# Substitutions in a minibinder against a GreA/GreB domain protein

The target is a transcription elongation factor GreA/GreB C-terminal domain-containing protein from Flavobacteriaceae: MKHNELIIEENEFELLKKIINSPQKKTDNVYKQSVRRLENELKSAKILKNEEMPADIVRINSSITVKIEPNLIRDFKIVFPEKSNITQNKLSILSPMALALYGYSVNDEISWQFPSGINKIKILKVQ

The starting design is an 81-residue minibinder: MKRFVEFAELSEERREVYREIAREFREVIKEAEGLDRKEAREDVKEFARRIRKRIDEIEDEDLAFLLNQMLEGFLFIMLQR

Predicted structure:
């Protein structure tokens, strides 16, 4: 992670806290785990004003271009949960992949378990 | 707590369940290669729907999360804009 810490814009942080603290009907284990993992990440986040935010950080409403090993290029957008549509490449912030990339920067890499095995995902562009 | 689950964190019993389901993903990927784009896309969506229901029934939280991680990777590769 380029910045060595999770950096979040102040208003976005408040919205994320509302999502985490919202009453949940009985939900599946994946949703519950995503909420717990996001809550854990927010505990040590560095909060900045919008004008102080680095331009290359993955945020909610970012359009992201990634390279998946060996040579696949894919685009997607991270959105609030109610806006998600995986067939349109709009991933909820609570989806495991969006959560894994949140707060990372251009040129950062993560490893991901695909059906074919572990491959790296590199962030090429954040808009 | 990490943002994601890794295969190595699973017990051997749960790794075996993971491997069985991973094989199903690979079989669908191979089958899709023999179909036209529209037909392949529909098969991928139907498979994903079935797998998501199976994941929802899994009580082991780490296994369910890891399988959903794999499902998202699968859909991210297989569904084209």
């Amino acid at each position: 992670m380029k910045h060595n810490e999770l950096i979040i814009e102040e208003n976005e942080f408040e919205l994320l806290k509302k999502i985490i603290n919202s009453p949940q009907k009985k939900t599946d284990n994946v949703y519950k785990q995503s909420v717990r993992r996001l809550e854990n990440e927010l505990k040590s986040a560095k909060i900045l004003k919008n004008e102080e935010m680095p331009a290359d950080i993955v945020r909610i409403n970012s359009s992201i271009t990634v390279k998946i090993e060996p040579n696949l290029i894919r685009d997607f957008k991270i959105v609030f949960p109610e806006k998600s549509n995986i067939t349109q490449n709009k991933l909820s912030i609570l989806s495991p992949m969006a959560l894994a990339l949140y707060g990372y920067s251009v040129n950062d890499e993560i490893s991901w378990q695909f059906p074919s095995g572990i491959n790296k995902i590199k962030i090429l562009k954040v808009q | 707590m990490k943002r994601f689950v890794e295969f190595a964190e699973l017990s051997e019993e749960r790794r075996e369940v993971y491997r069985e389901i991973a094989r199903e993903f690979r079989e669908v990927i191979k089958e899709a290669e023999g179909l036209d784009r529209k037909e392949a896309r529909e098969d991928v969506k139907e498979f994903a729907r079935r797998i998501r229901k199976r994941i929802d029934e899994i009580e082991d939280e780490d296994l369910a999360f890891l399988l959903n991680q794999m499902l998202e990777g699968f859909l991210f590769i297989m569904l084209q804009r």

The site on the target includes a largely polar helical stretch from Asn29 to Glu41, a hydrophobic patch around Pro96, Met97 and Ala100, strands bearing Arg74, Trp112 and Phe114, and a loop at Pro115. The binder meets it mainly through helix 3, helix 1 and its N-terminal loop. All complexes here are models, and every binding outcome is a prediction drawn from them, not a measurement.

## Mutant 1

Q: What does R26N, in the binder's helix 1, do to the starting design?

A: Predicted affinity is about unchanged. Like arginine, asparagine rests against target Pro115 and hydrogen-bonds to its backbone, so length and charge seem dispensable here. The starting design stays.

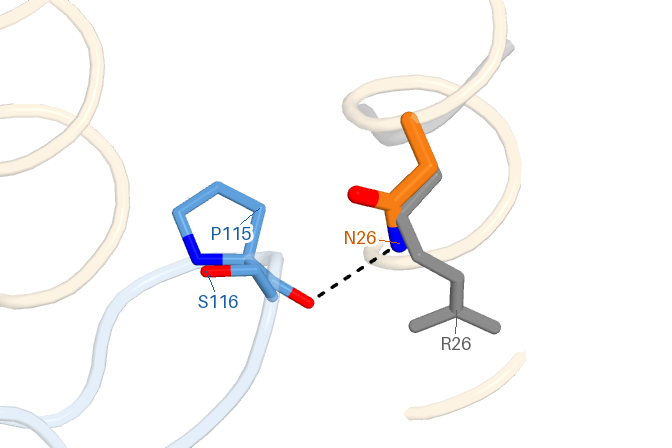
R26N near target Pro115 and Ser116, with the old side chain gray, the new one orange and target residues blue. The close-ups each come from a single predicted structure, whose polar contacts are dashed; the description keeps to bonds found in a majority of the models.

## Mutant 2

Q: How does E61I, early in helix 3, fare?

A: It is predicted to impair binding. Isoleucine still touches target Asn29 and Gln33, but the salt bridge to target Arg36 and a backbone hydrogen bond to Gln33 disappear. This polar surface probably prefers an acid. Binder Met1 also loses its hold on target Arg36, Arg37 and Asn40.

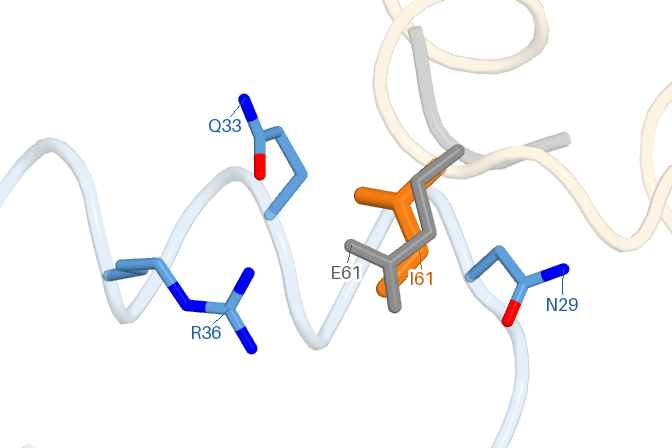
E61I beside target Asn29, Gln33 and Arg36.

## Mutant 3

Q: What follows from F4L in the N-terminal loop, with Q69F and F76L in helix 3?

A: The mutant ranks worse than the starting design. Binder Leu4 gains target Ala100 and Trp112, and binder Phe69 adds target Gln113, while binder Leu76 gives up target Val66 and Met97. Poorer packing at 76 or extra bulk at 69 could be responsible, but neither is tested alone.

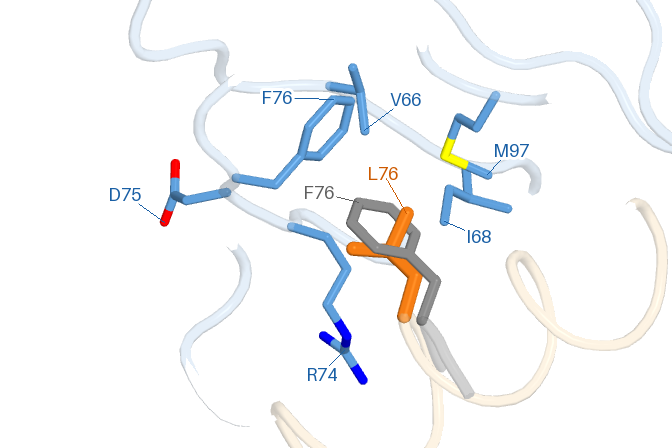
F76L among target Val66, Ile68, Arg74, Phe76 and Met97.

## Mutant 4

Q: Where does F4D rank when paired with Y18F in helix 1?

A: It scores about level with the starting design, which is retained. Binder Phe4 only grazes the target, and aspartate finds no lasting partner. Binder Phe18 stays against target Gln113 without tyrosine's hydrogen bond, suggesting that bond matters little. Binder Met1 loses its contacts here too, so that loss need not be costly.

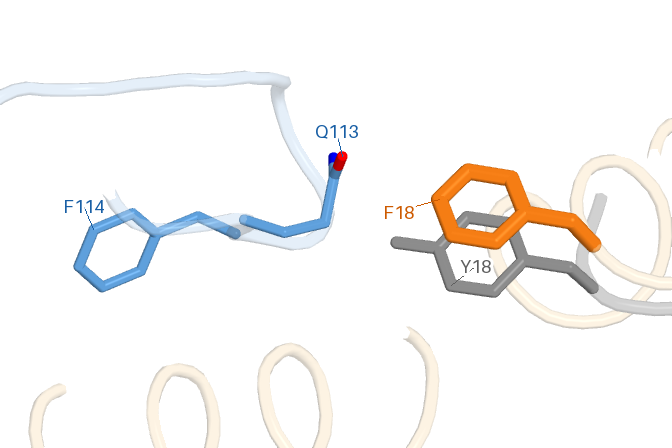
Y18F next to target Gln113 and Phe114.

## Mutant 5

Q: What happens with M1Q at the N-terminus and Q69W in helix 3?

A: Predicted affinity falls sharply. Binder Trp69 keeps glutamine's contacts and reaches target Ala100, while binder Arg3 stops packing against target Leu99 and Ala100. Binder Gln1 has no stable contact, and binder Lys2 loses its backbone hydrogen bond to target Arg37. The large indole may crowd out the loop, though M1Q could also loosen it.

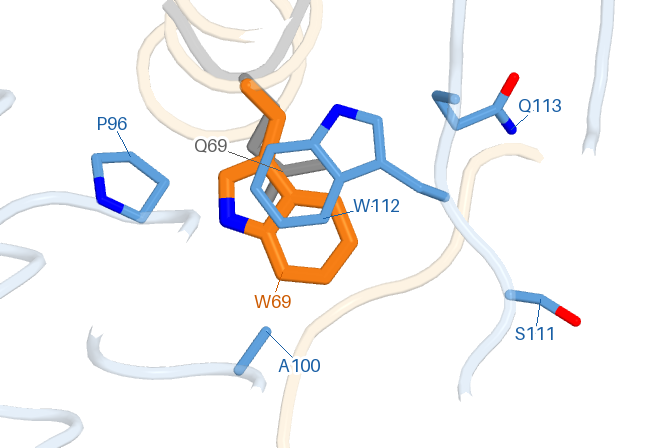
Q69W with target Pro96, Ala100 and Trp112.

## Mutant 6

Q: How does the binder respond to M1E and V5W in the loop, plus F76Y?

A: It scores far below the starting design. The complex cannot be modelled with confidence, so contacts cannot explain the result. Binder Phe76 originally sits among target Val66, Ile68 and Met97, where a hydroxyl might be costly to bury, but any of the substitutions could contribute.

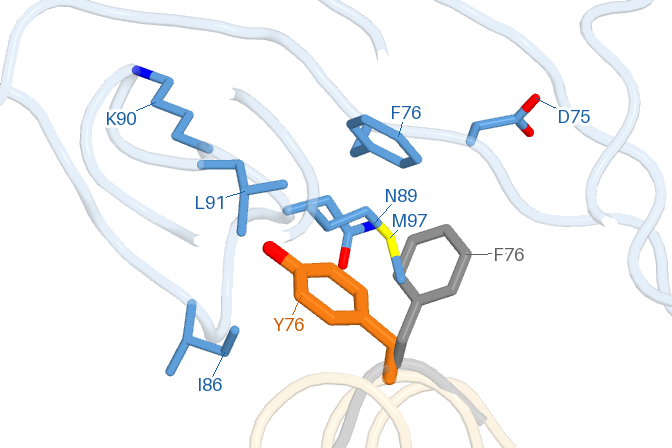
F76Y with target Phe76, Ile86, Leu91 and Met97.

## Mutant 7

Q: What is the effect of R3Y in the loop with I77V in helix 3?

A: The mutant is predicted to bind more weakly. Binder Arg3 forms a salt bridge with target Glu41 and hydrogen bonds to the target backbone at Leu99, Ala100 and Tyr102. Tyrosine hydrogen-bonds to Glu41 but supplies neither the charge nor those backbone bonds. Since binder Val77 keeps isoleucine's contacts, losing arginine is the likelier cause.

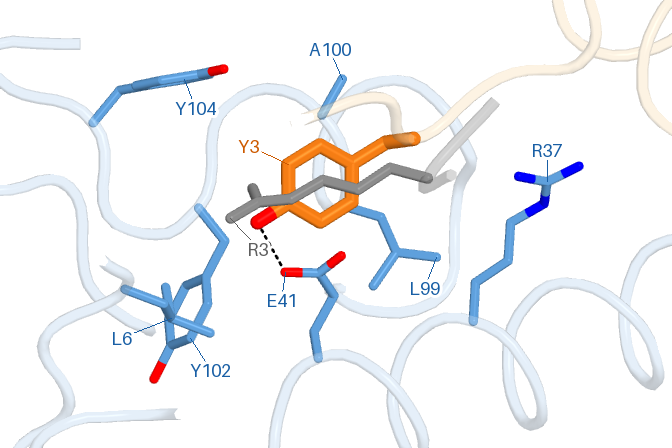
R3Y near target Glu41, Leu99, Ala100, Tyr102 and Tyr104.

## Mutant 8

Q: How do F65W and G73P, both in helix 3, affect the ranking?

A: The mutant ranks far worse. Contacts at both positions actually grow: binder Trp65 adds target Leu99, and binder Pro73 presses on target Met97, Trp112 and Phe114, which glycine hardly reaches. Proline lacks the amide hydrogen a helix needs and may strain helix 3, or tryptophan may be too bulky.

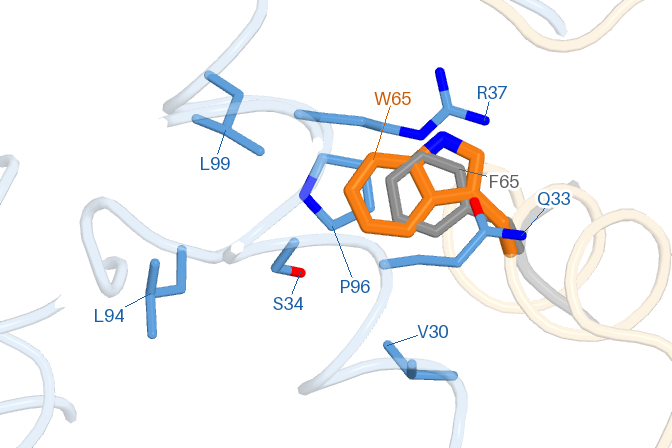
F65W among target Val30, Gln33, Arg37, Pro96 and Leu99.

## Mutant 9

Q: What does E61P do near the start of helix 3?

A: Predicted affinity falls. Proline only brushes target Asn29 and Gln33 and cannot pair with target Arg36. Both replacements of binder Glu61 remove that salt bridge and both rank worse, which supports a role for the charge.

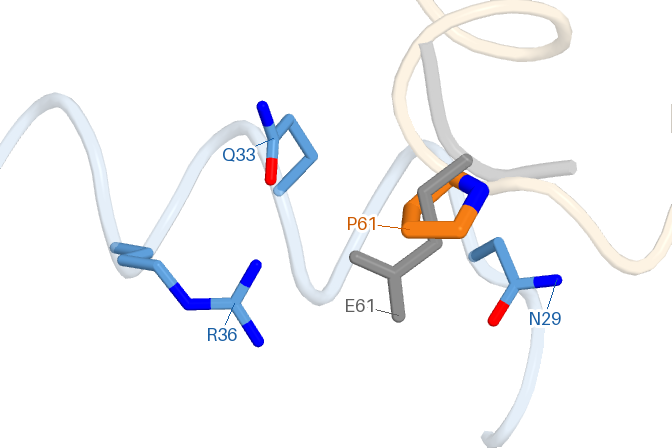
E61P facing target Asn29, Gln33 and Arg36.

## Mutant 10

Q: What comes of F7Y in the loop, with D62N and F65L in helix 3?

A: The combination is predicted to impair binding. Binder Asn62 loses aspartate's salt bridge to target Arg37, and binder Leu65 no longer reaches target Val30 and Ser34. Position 7 remains marginal to the interface, so the lost charge and smaller hydrophobic surface are the more plausible causes.

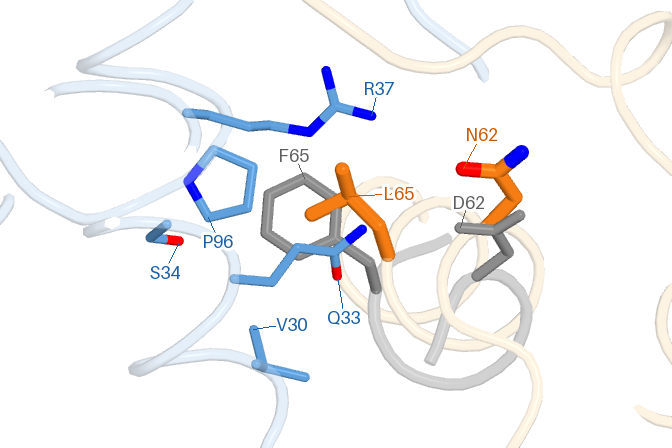
F65L and D62N with target Val30, Gln33, Ser34, Arg37 and Pro96.

## Mutant 11

Q: How does F4M fare together with I77V?

A: Predicted affinity rises, making this the best design so far, and both substitutions carry forward. Binder Met4 settles against target Ala100 and Trp112, which phenylalanine misses, while binder Val77 still meets target Leu72 and Phe114. Flexible methionine may suit that hydrophobic patch, although its effect is not isolated. Leucine reaches the same patch in mutant 3, where the accompanying substitutions may mask a benefit.

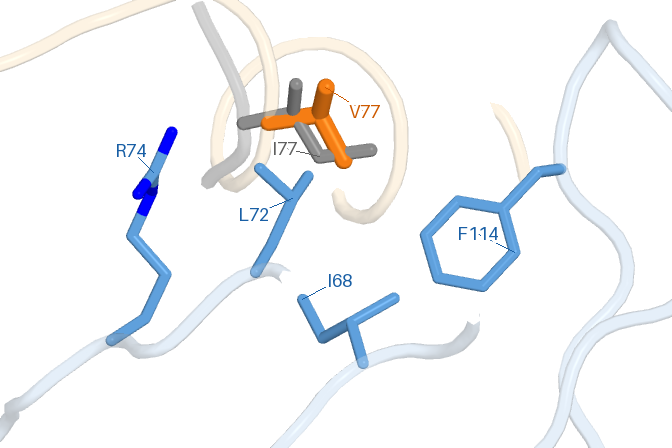
I77V beside target Ile68, Leu72, Arg74 and Phe114.

## Mutant 12

Q: What happens when K2L in the loop and F65Q in helix 3 are added?

A: The mutant scores far below the best design so far. Binder Gln65 hydrogen-bonds to target Arg37 but abandons the ring's packing against target Val30, Gln33, Ser34 and Pro96. Binder Leu2 trades a backbone hydrogen bond for contact with target Arg37 and Leu99, and binder Met1 shifts. Either the missing ring or the rearranged loop could account for the drop.

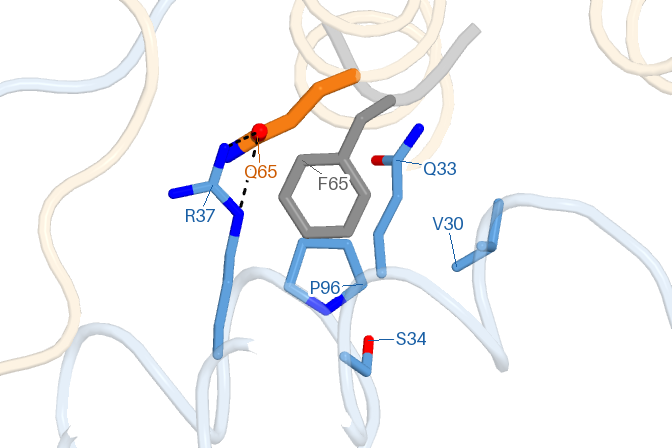
F65Q near target Val30, Gln33, Ser34, Arg37 and Pro96.

## Mutant 13

Q: What does N68S, in the middle of helix 3, do?

A: It is predicted to improve binding and is kept alongside F4M and I77V. Serine touches target Val30 as asparagine does, and binder Glu72 gains a hydrogen bond to target Ser95. A smaller side chain may let the helix seat better. The new bond also appears in several mutants that rank worse, so it is an incomplete explanation.

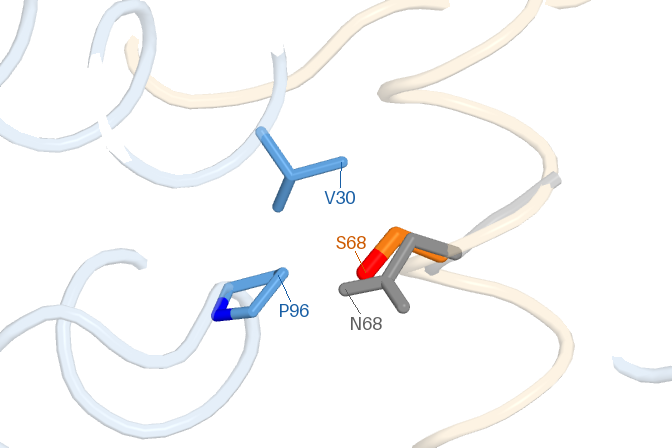
N68S with target Val30 and Pro96.

## Mutant 14

Q: Where does the pair K2R and F65D rank?

A: It ranks far worse than the best design so far. Binder Asp65 forms a salt bridge with target Arg37 but loses all of phenylalanine's packing. Binder Arg2 engages target Glu41 and the target backbone at Leu99, Ala100 and Tyr102, the usual partners of binder Arg3, suggesting that the loop slips by one residue. Either change could outweigh the new polar contacts.

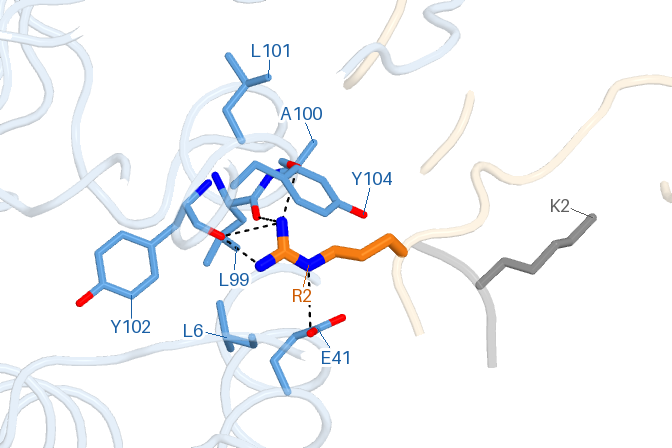
K2R near target Glu41, Leu99, Ala100, Tyr102 and Tyr104, with the old binder laid onto the new pose.

## Mutant 15

Q: What does K2R do alone?

A: The mutant is predicted to bind much more weakly. Binder Arg2 loses the backbone hydrogen bond to target Arg37 and only skims target Glu41 and Tyr104. Binder Met1 shifts, and binder Arg3 stops packing against target Glu41. Adjacent arginines may compete for one site and unsettle the loop. The drop in mutant 14 therefore cannot simply be assigned to F65D.

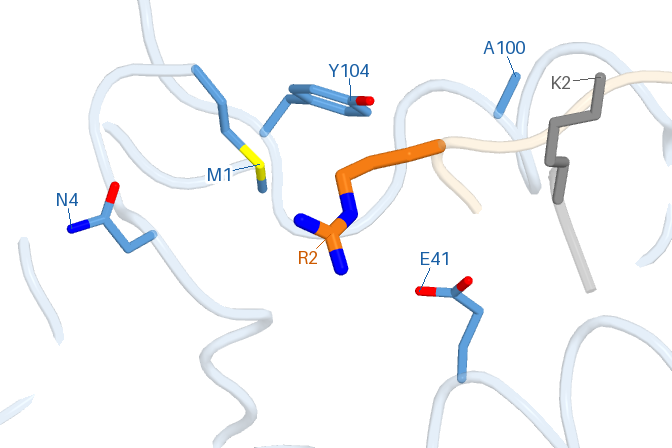
K2R near target Glu41, Ala100 and Tyr104, with the old binder superimposed on the new pose.

## Mutant 16

Q: What results from E72D, F76I and Q80N, all in helix 3?

A: The mutant is predicted to bind more tightly, and all three substitutions are kept. Binder Asp72 loses target Ser95 but retains the hydrogen bond to the backbone of target Met97. Binder Ile76 exchanges target Val66 and Ile68 for Leu91 and, unlike leucine in mutant 3, holds on to Met97. Binder Asn80 still touches target Arg74 and bonds to target Asn89, but releases the backbone of target Asp75. Binder Leu79 gains target Ile86. Shorter side chains may fit this end of the helix more snugly, though no single one can be credited.

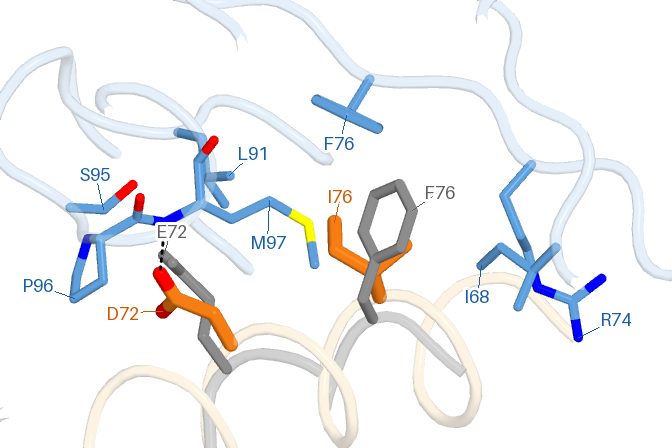
F76I and E72D among target Ile68, Arg74, Leu91, Ser95 and Met97.

## The final design and what the target favors

Mutant 16 is the best overall. It carries F4M, N68S, E72D, F76I, I77V and Q80N, ranks far better than the start and has a confidently modelled interface.

Its sequence is: MKRMVEFAELSEERREVYREIAREFREVIKEAEGLDRKEAREDVKEFARRIRKRIDEIEDEDLAFLLSQMLDGFLIVMLNR

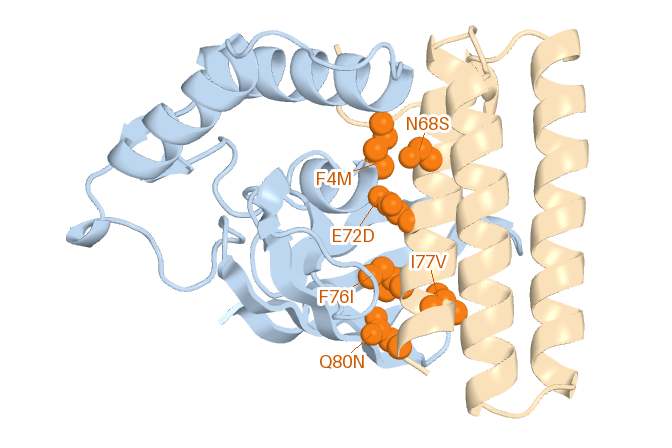
The final complex, with the target pale blue, the binder pale orange and side chains that differ from the start as orange spheres.

In the binder's N-terminal loop, the predictions favor lysine at 2, arginine at 3 to engage target Glu41 and nearby backbone, and probably a flexible hydrophobic residue at 4 against target Ala100 and Trp112.

Along helix 3, they favor an acid at 61 for target Arg36 and a small serine at 68. With less certainty, because the substitutions come in groups, they favor phenylalanine at 65, an acid at 72 for the backbone of target Met97, branched hydrophobic residues at 76 and 77, and a short amide at 80. Helix 1 covers target Gln113 and Pro115 and tolerates the changes tried at 18 and 26.

The predictions argue against arginine at binder position 2 and against removing the charge at 61. Combined mutants also caution against losing the charges at 3 and 62, replacing phenylalanine at 65, placing aromatics at 69, or putting proline inside helix 3, even when new contacts appear.